A binder for the STAS/SEC14 domain-containing protein from Cyanophyceae faced a problem of shape and chemistry. The site was a largely helical surface of aromatic and aliphatic side chains, interspersed with a few charges. Covering such a surface means excluding water without crowding its rings or leaving buried polar groups unpaired.

Target sequence: MKSRRLTMIEYRNNPDNNIVEISVAGKITEQDLDQIVSRLKTDIEKHDKLRILEEIRSFDGIDPIALWKDVRFGFGYINNFTHAAVVADAKWMRTFAEAVGSILSAEVKAFETSEIETARMWLSKS

The starting design, an 87-residue minibinder, met this surface with its second and third helices.

Starting sequence: GLEERKARRRRILRALRARPLYRDLMFKAFVAAVEKDLEAFDEIEEPTEEDEAELRYARSVRLTMAFIYRAEGYPEVSDLLTRLILA

Modelled complex:
């Protein structure tokens, strides 16, 4: 039975400081990323500017089409993010985040999963 | 060796950066990400099995993303990206 989901997705917006935290574990599908994008659009309409933490705790794979859509969404809303922390153990994910940060006006930092509290502190002091 | 691979990558990067599509921020970021990843893996002394598995996985994802450019009507860009990722 391949239809059984083992993915956990958590989306939280702290209303006191408008930091959105997204945490995923397991397999990440296009449908999962669509749900995250929909919630991000709602928060952008409500607050205009966001700070975001994306944590990828375990990674059994990502649908490349889903990854493409996620990245396209981010560039479509480039002026709505001021800071982004990417927390992932996969080096290629951190390398991608750093490459994106070198091109954007937003501050983007990458952290290992063990450094998530450092990432939270960085976002809160921004 | 390594110098020959780096020279080949530089030629491909010049070709990618000369494409009109390079004005697109998403494409620019994708090219930069591939370049940084290739540099990072080249700098690993004595890669472990885990390092090599990560490289193979990252390469697979990047190749699929390069194919999306073909599907969107950019076959020459897709070919250049594929050559870069495999260089």
């Amino acid at each position: 039975m391949k239809s059984r989901r083992l993915t956990m997705i958590e989306y939280r917006n702290n209303p006191d400081n408008n930091i959105v935290e997204i945490s995923v574990a397991g397999k990440i599908t296009e449908q999962d990323l669509d749900q995250i994008v929909s919630r991000l659009k709602t928060d952008i309409e409500k607050h205009d500017k966001l700070r975001i933490l994306e944590e990828i705790r375990s990674f059994d794979g990502i649908d490349p089409i889903a990854l493409w859509k996620d990245v396209r969404f981010g560039f479509g809303y480039i002026n709505n993010f001021t800071h982004a922390a990417v927390v992932a153990d996969a080096k290629w994910m951190r390398t991608f985040a750093e490459a994106v940060g070198s091109i954007l006006s937003a501050e983007v930092k990458a952290f290992e999963t063990s450094e998530i509290e450092t990432a939270r502190m960085w976002l809160s002091k921004s | 060796g390594l110098e020959e691979r780096k020279a080949r990558r530089r030629r491909i990067l010049r070709a990618l950066r000369a494409r009109p599509l390079y004005r697109d921020l998403m494409f620019k970021a994708f090219v930069a990400a591939v370049e940084k990843d290739l540099e990072a893996f080249d700098e690993i002394e004595e890669p472990t099995e885990e390092d090599e598995a990560e490289l193979r996985y990252a390469r697979s994802v990047r190749l699929t993303m390069a194919f999306i450019y073909r599907a969107e009507g950019y076959p020459e860009v897709s070919d250049l990206l594929t050559r870069l990722i495999l260089a």

All structures and binding outcomes described here were computed predictions, not measurements. Each variant carried one replacement in the binder and was compared with the best design so far, from which it was made.

## Tyr69 to Leu

For Tyr69 to Leu, the predicted outcome was a loss of affinity. The tyrosine, on binder helix 3, had rested against target Trp68. The variant could not be placed reliably on the target, so a need for aromatic contact here was only an inference. Tyr69 stayed.

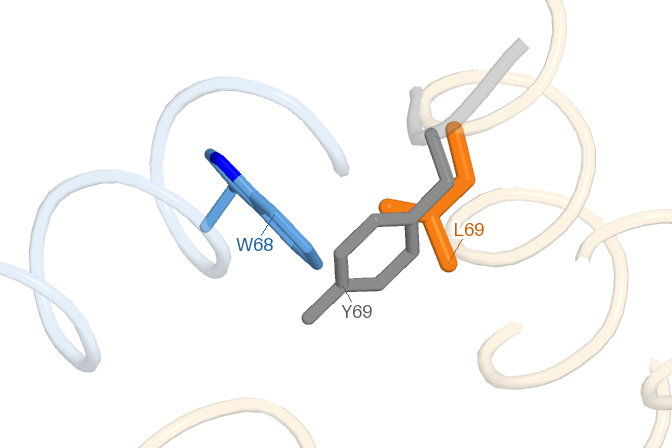
Binder Tyr69 (gray) to Leu (orange), with target Trp68 (blue). Here and below, any dashes link polar atoms that lie close in one sampled model; the description keeps to bonds found in a majority of the models.

## Ala58 to Gln

Predicted binding for Ala58 to Gln fell below that of the starting design. The alanine's methyl group, on helix 3, had sat against target Trp92. No dependable complex emerged with glutamine, whose longer side chain may have lacked room. Ala58 was retained.

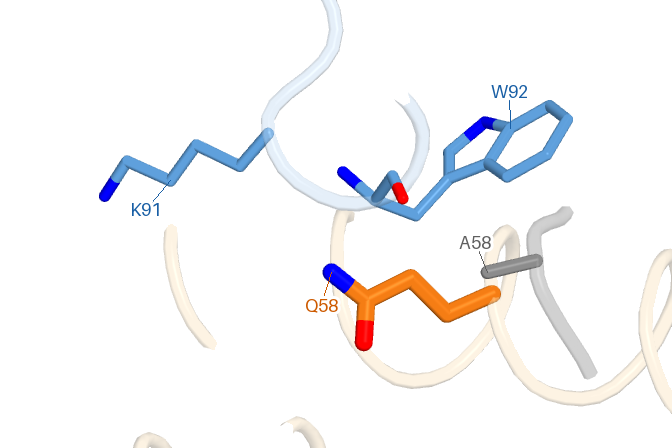
Ala58 to Gln, with target Lys91 and Trp92.

## Met26 to Ile

Modeling suggested that Met26 to Ile loosened binding. From helix 2, methionine had reached target Trp68, Val71, Arg72 and Phe75. Isoleucine is also hydrophobic, but it branches near the backbone and may have fitted less easily. The variant's placement was too uncertain to confirm this, and methionine stayed.

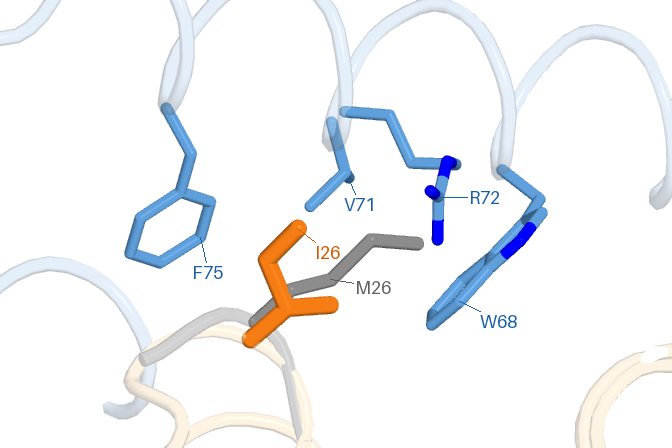
Met26 to Ile, with target Trp68, Val71, Arg72 and Phe75.

## Tyr57 to Gln

When Tyr57 to Gln was introduced, the computed verdict on binding was improvement. On helix 3, tyrosine had touched target Phe59 and Trp92 and hydrogen-bonded to the backbone of target Ile62. Glutamine kept the Phe59 contact and hydrogen-bonded to Trp92 instead, suggesting that a flexible amide suited this spot better than a rigid ring.

Elsewhere, binder Asp37 gained a hydrogen bond to target Thr95, while binder Glu54 lost one to the Trp92 backbone. This variant became the best design so far.

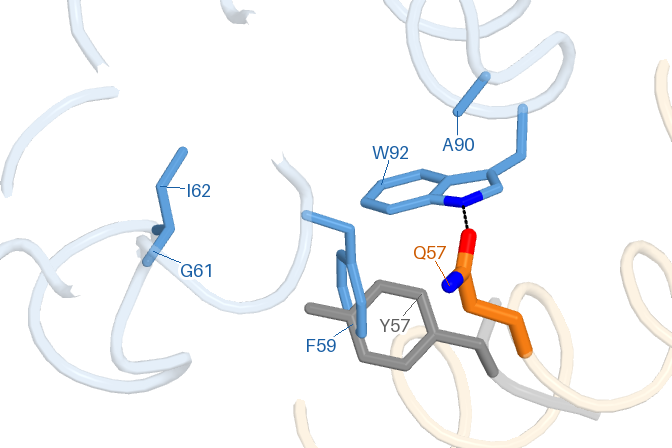
Tyr57 to Gln, with target Phe59, Gly61, Ile62, Ala90 and Trp92.

## Met26 to Glu

Here Met26 to Glu kept predicted binding about steady. Glutamate gave up target Trp68 but still lay along Val71, Arg72 and Phe75, forming a salt bridge with the arginine. That charge pairing may have offset the lost packing, although several other contacts also shifted. The replacement was not kept.

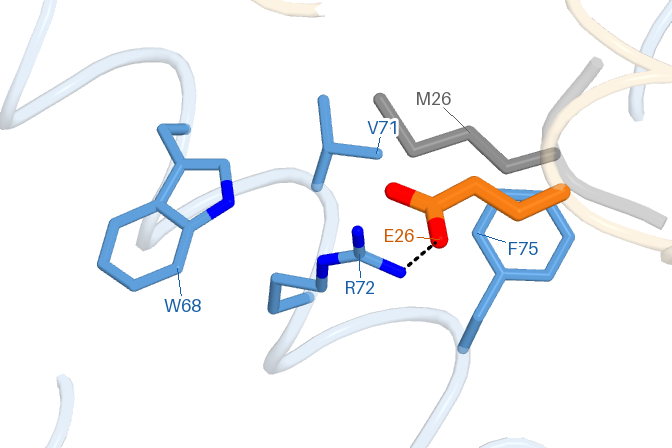
Met26 to Glu, with target Trp68, Val71, Arg72 and Phe75.

## Arg62 to Phe

With Arg62 to Phe, binding was expected to be far better. The arginine, on helix 3, had made no consistent target contact, whereas phenylalanine nestled against target Trp92 and Phe96. Among other shifts, binder Phe30 also came to rest on Phe96. The new ring probably completed an aromatic cluster, burying surface that a charged side chain covered poorly. Phe62 was carried forward with Gln57.

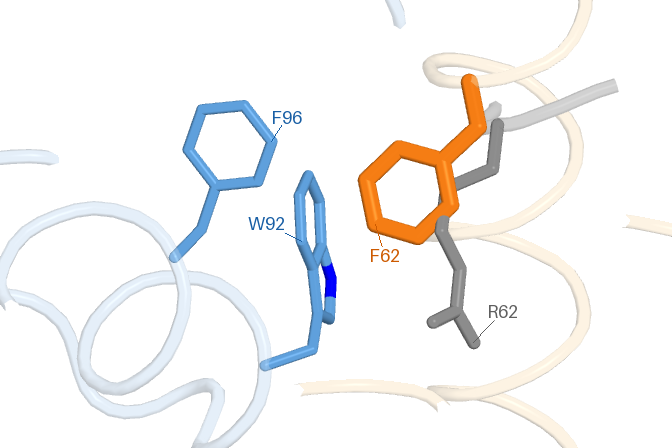
Arg62 to Phe, with target Trp92 and Phe96.

## Ile68 to Glu

The predicted outcome of Ile68 to Glu was essentially unchanged affinity. Isoleucine, on binder helix 3, had touched target Leu67 and Trp68, and glutamate kept only the tryptophan. Tolerance of a charge suggested that the position was partly exposed to water. The variant was set aside.

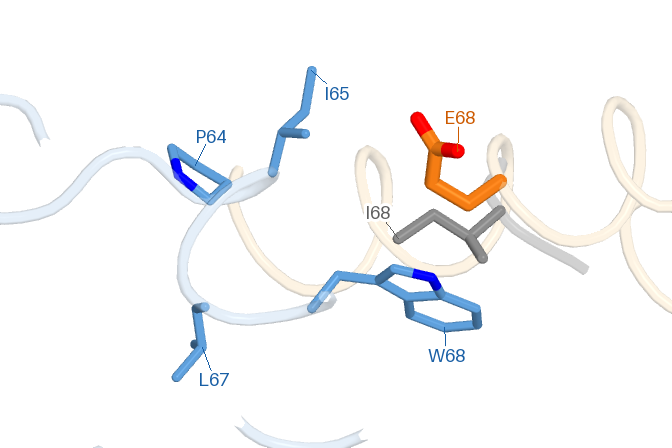
Ile68 to Glu, with target Pro64, Ile65, Leu67 and Trp68.

## Glu72 to Leu

In predicted binding, Glu72 to Leu was on a par with the best design so far. This helix 3 glutamate had both leaned on target Trp68 and hydrogen-bonded to it. Leucine kept only the packing, perhaps trading polar for nonpolar contact at little net cost. Glu72 remained.

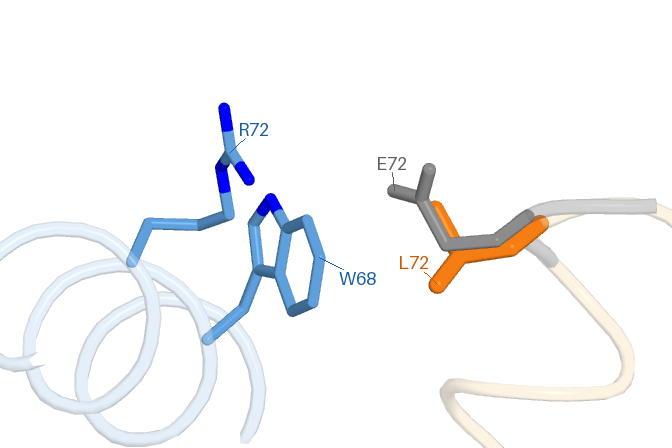
Glu72 to Leu, with target Trp68 and Arg72.

## Ile68 to Met

The modeled complex suggested that Ile68 to Met tightened binding. Where isoleucine had met target Leu67 and Trp68, methionine spanned Pro64 and Trp68. Its flexible, nonpolar chain may have followed the two rings better than either branched isoleucine or charged glutamate. Binder Ala29 also regained target Phe75, while binder Leu25 left target Ile103. Met68 joined Gln57 and Phe62 in the best design so far.

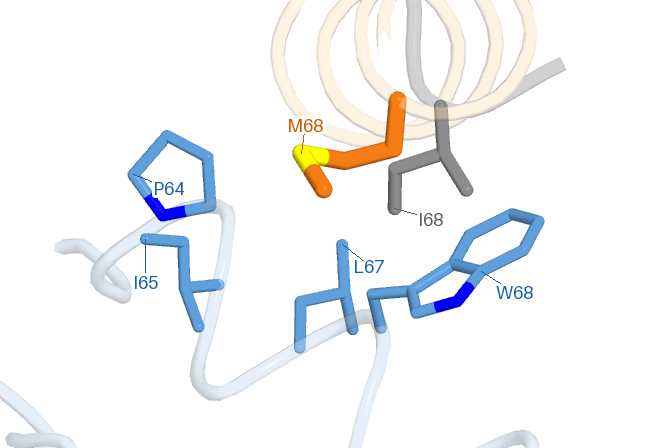
Ile68 to Met, with target Pro64, Ile65, Leu67 and Trp68.

## Phe30 to Ser

When Phe30 to Ser was introduced, the computed verdict on binding was severe impairment. The helix 2 ring had pressed against target Phe96, but serine found no lasting partner, and binder Asp37 lost touch with target Trp92 and Thr95. A small polar group probably left a gap in the aromatic cluster. Phe30 was retained.

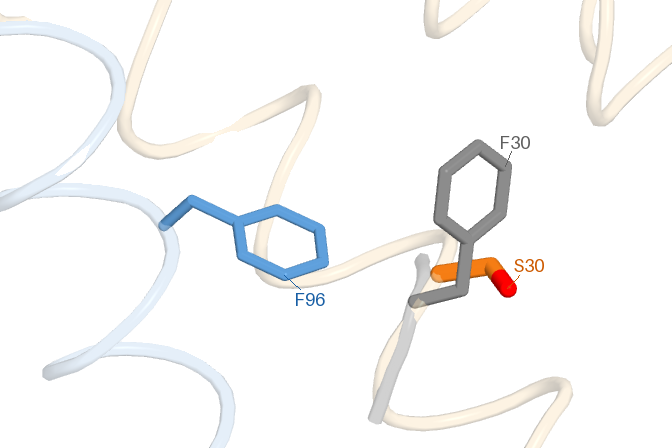
Phe30 to Ser, with target Phe96.

## Glu72 to Tyr

Glu72 to Tyr held predicted binding roughly steady. Both side chains lay against target Trp68, and tyrosine reached no new partner. Placing a ring beside a tryptophan was apparently not enough to help, and glutamate stayed.

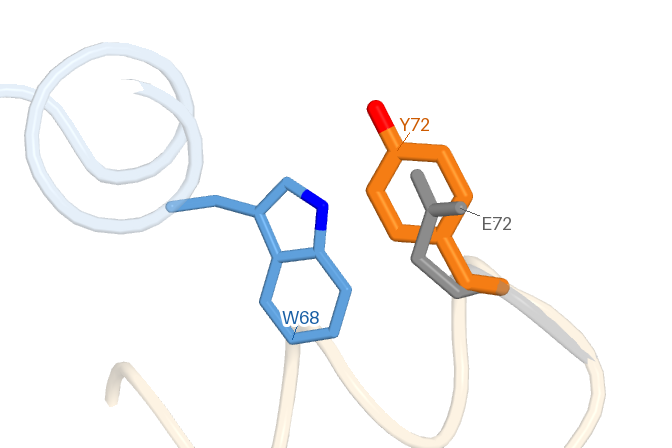
Glu72 to Tyr, with target Trp68.

## Lys28 to Arg

With Lys28 to Arg, binding was expected to be comparable. Lysine, on helix 2, had rested on target Ile103, which arginine only grazed. The positive charge was preserved, and the reduced contact seemed to matter little. The replacement was not adopted.

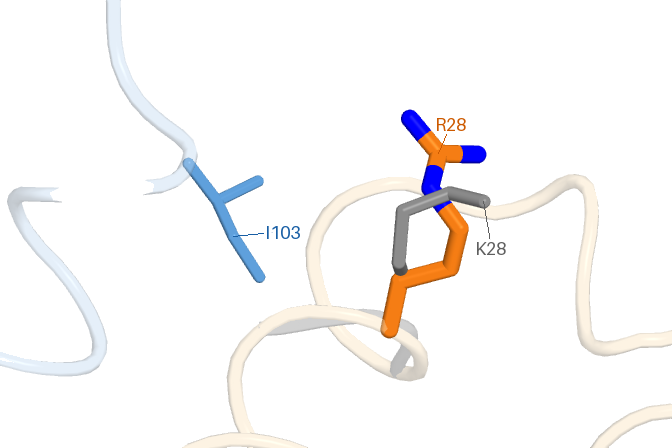
Lys28 to Arg, with target Ile103.

## Glu72 to Met

For Glu72 to Met, the prediction was no appreciable change in affinity. Methionine touched target Trp68, as glutamate had. Together with leucine and tyrosine, it suggested that this contact was insensitive to side-chain chemistry. Glu72 again remained.

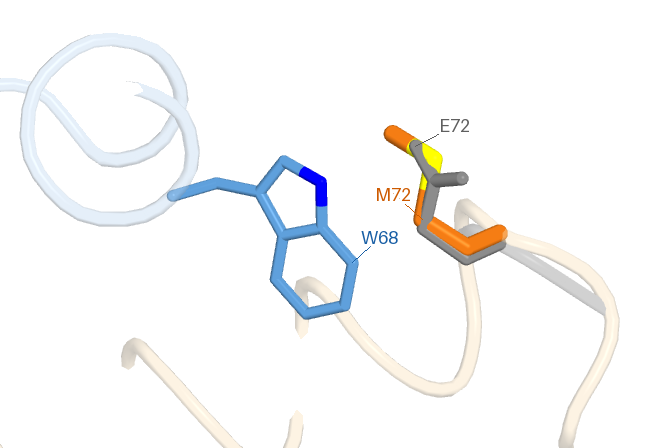
Glu72 to Met, with target Trp68.

## Met26 to Trp

Computed binding for Met26 to Trp showed a loss relative to the best design so far. Tryptophan kept target Val71 and Phe75 but exchanged Trp68 and Arg72 for Phe96 and Val100, while binder Ala29 lost Phe75. Since glutamate had been tolerated and isoleucine had not, the position appeared to prefer a slender, flexible chain. Met26 was kept.

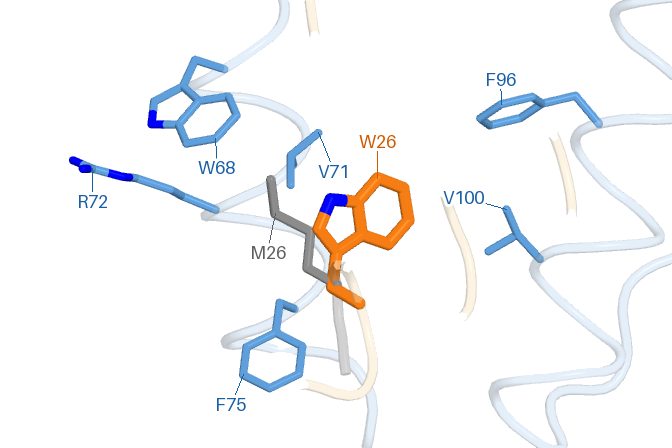
Met26 to Trp, with target Trp68, Val71, Arg72, Phe75, Phe96 and Val100.

## Gln57 to Tyr

The modeled complex indicated that Gln57 to Tyr loosened binding. Both residues touched target Phe59 and Trp92, but tyrosine swapped the hydrogen bond with Trp92 for one with the backbone of target Ile62. Binder Val61 also lost Phe59. This reversal supported the earlier inference that the amide fitted better, now with Phe62 and Met68 present. Gln57 stayed.

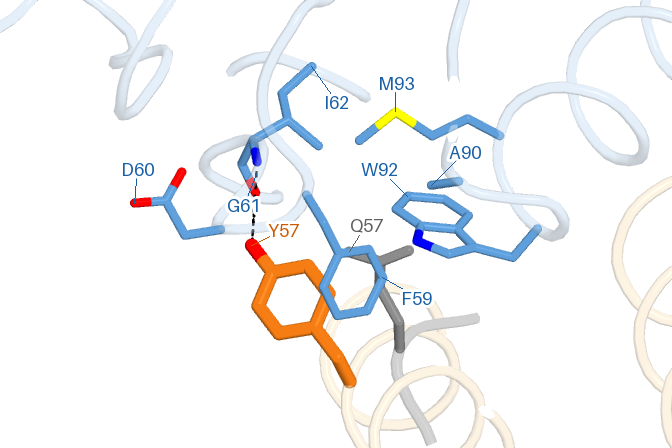
Gln57 to Tyr, with target Phe59, Asp60, Gly61, Ile62, Ala90, Trp92 and Met93.

## Phe62 to Arg

Introducing Phe62 to Arg greatly impaired predicted binding. Arginine still touched target Trp92 and even hydrogen-bonded to its backbone, but target Phe96 lost contact with both this position and binder Phe30. The hydrogen bond apparently could not make up for the disrupted aromatic cluster. Phe62 was retained.

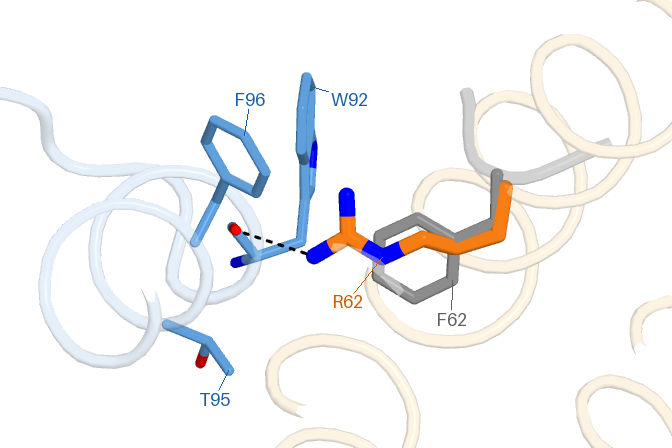
Phe62 to Arg, with target Trp92, Thr95 and Phe96.

## Asp37 to Thr

Here Asp37 to Thr left predicted binding about level. Aspartate, on helix 2, had lain against target Trp92 and Thr95, whereas threonine merely brushed those residues and Phe96. The aspartate's contacts therefore seemed to contribute little. The variant was not carried forward.

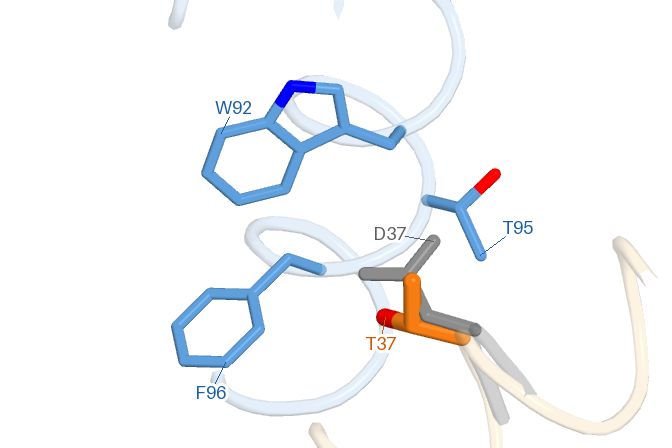
Asp37 to Thr, with target Trp92, Thr95 and Phe96.

## Lys28 to Met

With Lys28 to Met, expected binding was much the same. Methionine made only glancing contact with target Ile103, where lysine had sat more closely. Alongside the arginine result, this suggested that neither charge nor close packing was essential here. Lys28 stayed.

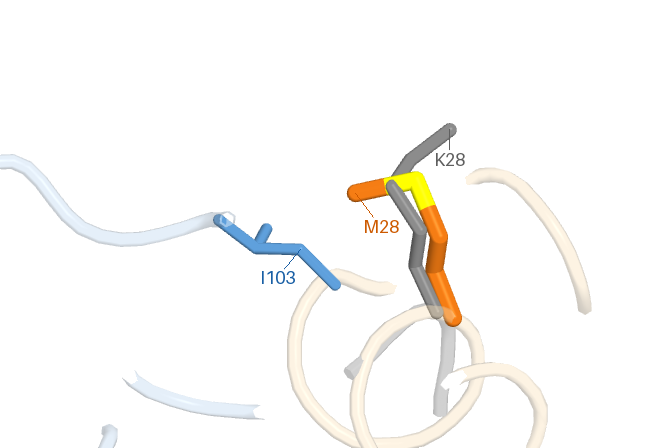
Lys28 to Met, with target Ile103.

## Ala58 to His

The predicted outcome of Ala58 to His was a large loss of affinity. Histidine touched target Lys91 as well as Trp92, but binder Asp37 and Phe41 both lost Trp92. New polar contacts from binder Glu72 to target Trp68 and Arg72 did not compensate. As suspected for glutamine, extra bulk probably crowded a close approach to the target. Ala58 was kept.

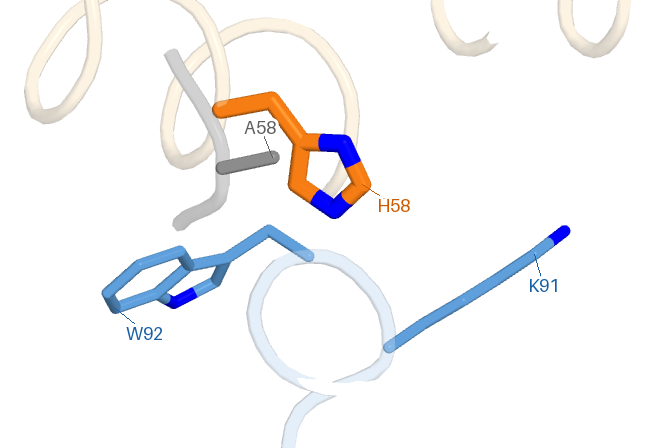
Ala58 to His, with target Lys91 and Trp92.

## The final design

The best design overall combined Tyr57 to Gln, Arg62 to Phe and Ile68 to Met. It was predicted to bind far better than the starting design, with a confidently modeled interface.

Final sequence: GLEERKARRRRILRALRARPLYRDLMFKAFVAAVEKDLEAFDEIEEPTEEDEAELRQARSVFLTMAFMYRAEGYPEVSDLLTRLILA

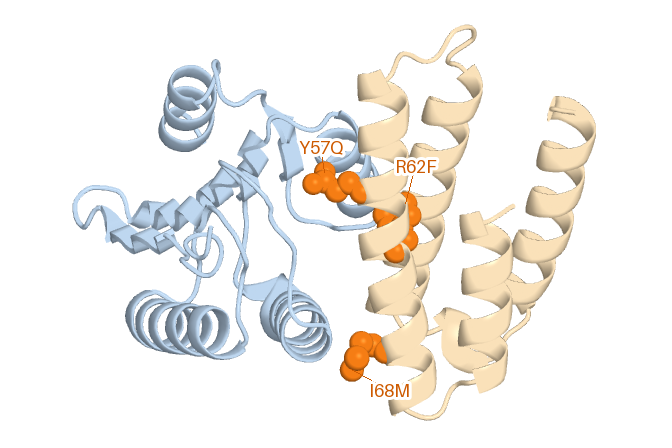
The final complex, with the target pale blue, the binder pale orange and the replaced side chains Gln57, Phe62 and Met68 as orange spheres.

Above all, the predictions favored aromatic packing around target Trp92 and Phe96, supplied by binder Phe30 and Phe62. Close to Trp92, they favored a small residue at binder position 58 and a hydrogen-bonding glutamine at 57. Around target Trp68, they favored flexible methionines at binder positions 26 and 68, although glutamate was tolerated at 26, where it paired with target Arg72. Tyrosine was preferred to leucine at binder position 69, for less certain structural reasons.

Binder positions 28, 37 and 72 accepted every replacement tried without a clear predicted gain. The choices to avoid were serine or arginine in place of the central phenylalanines, added bulk at 58, tyrosine at 57, and branched or bulky side chains at 26.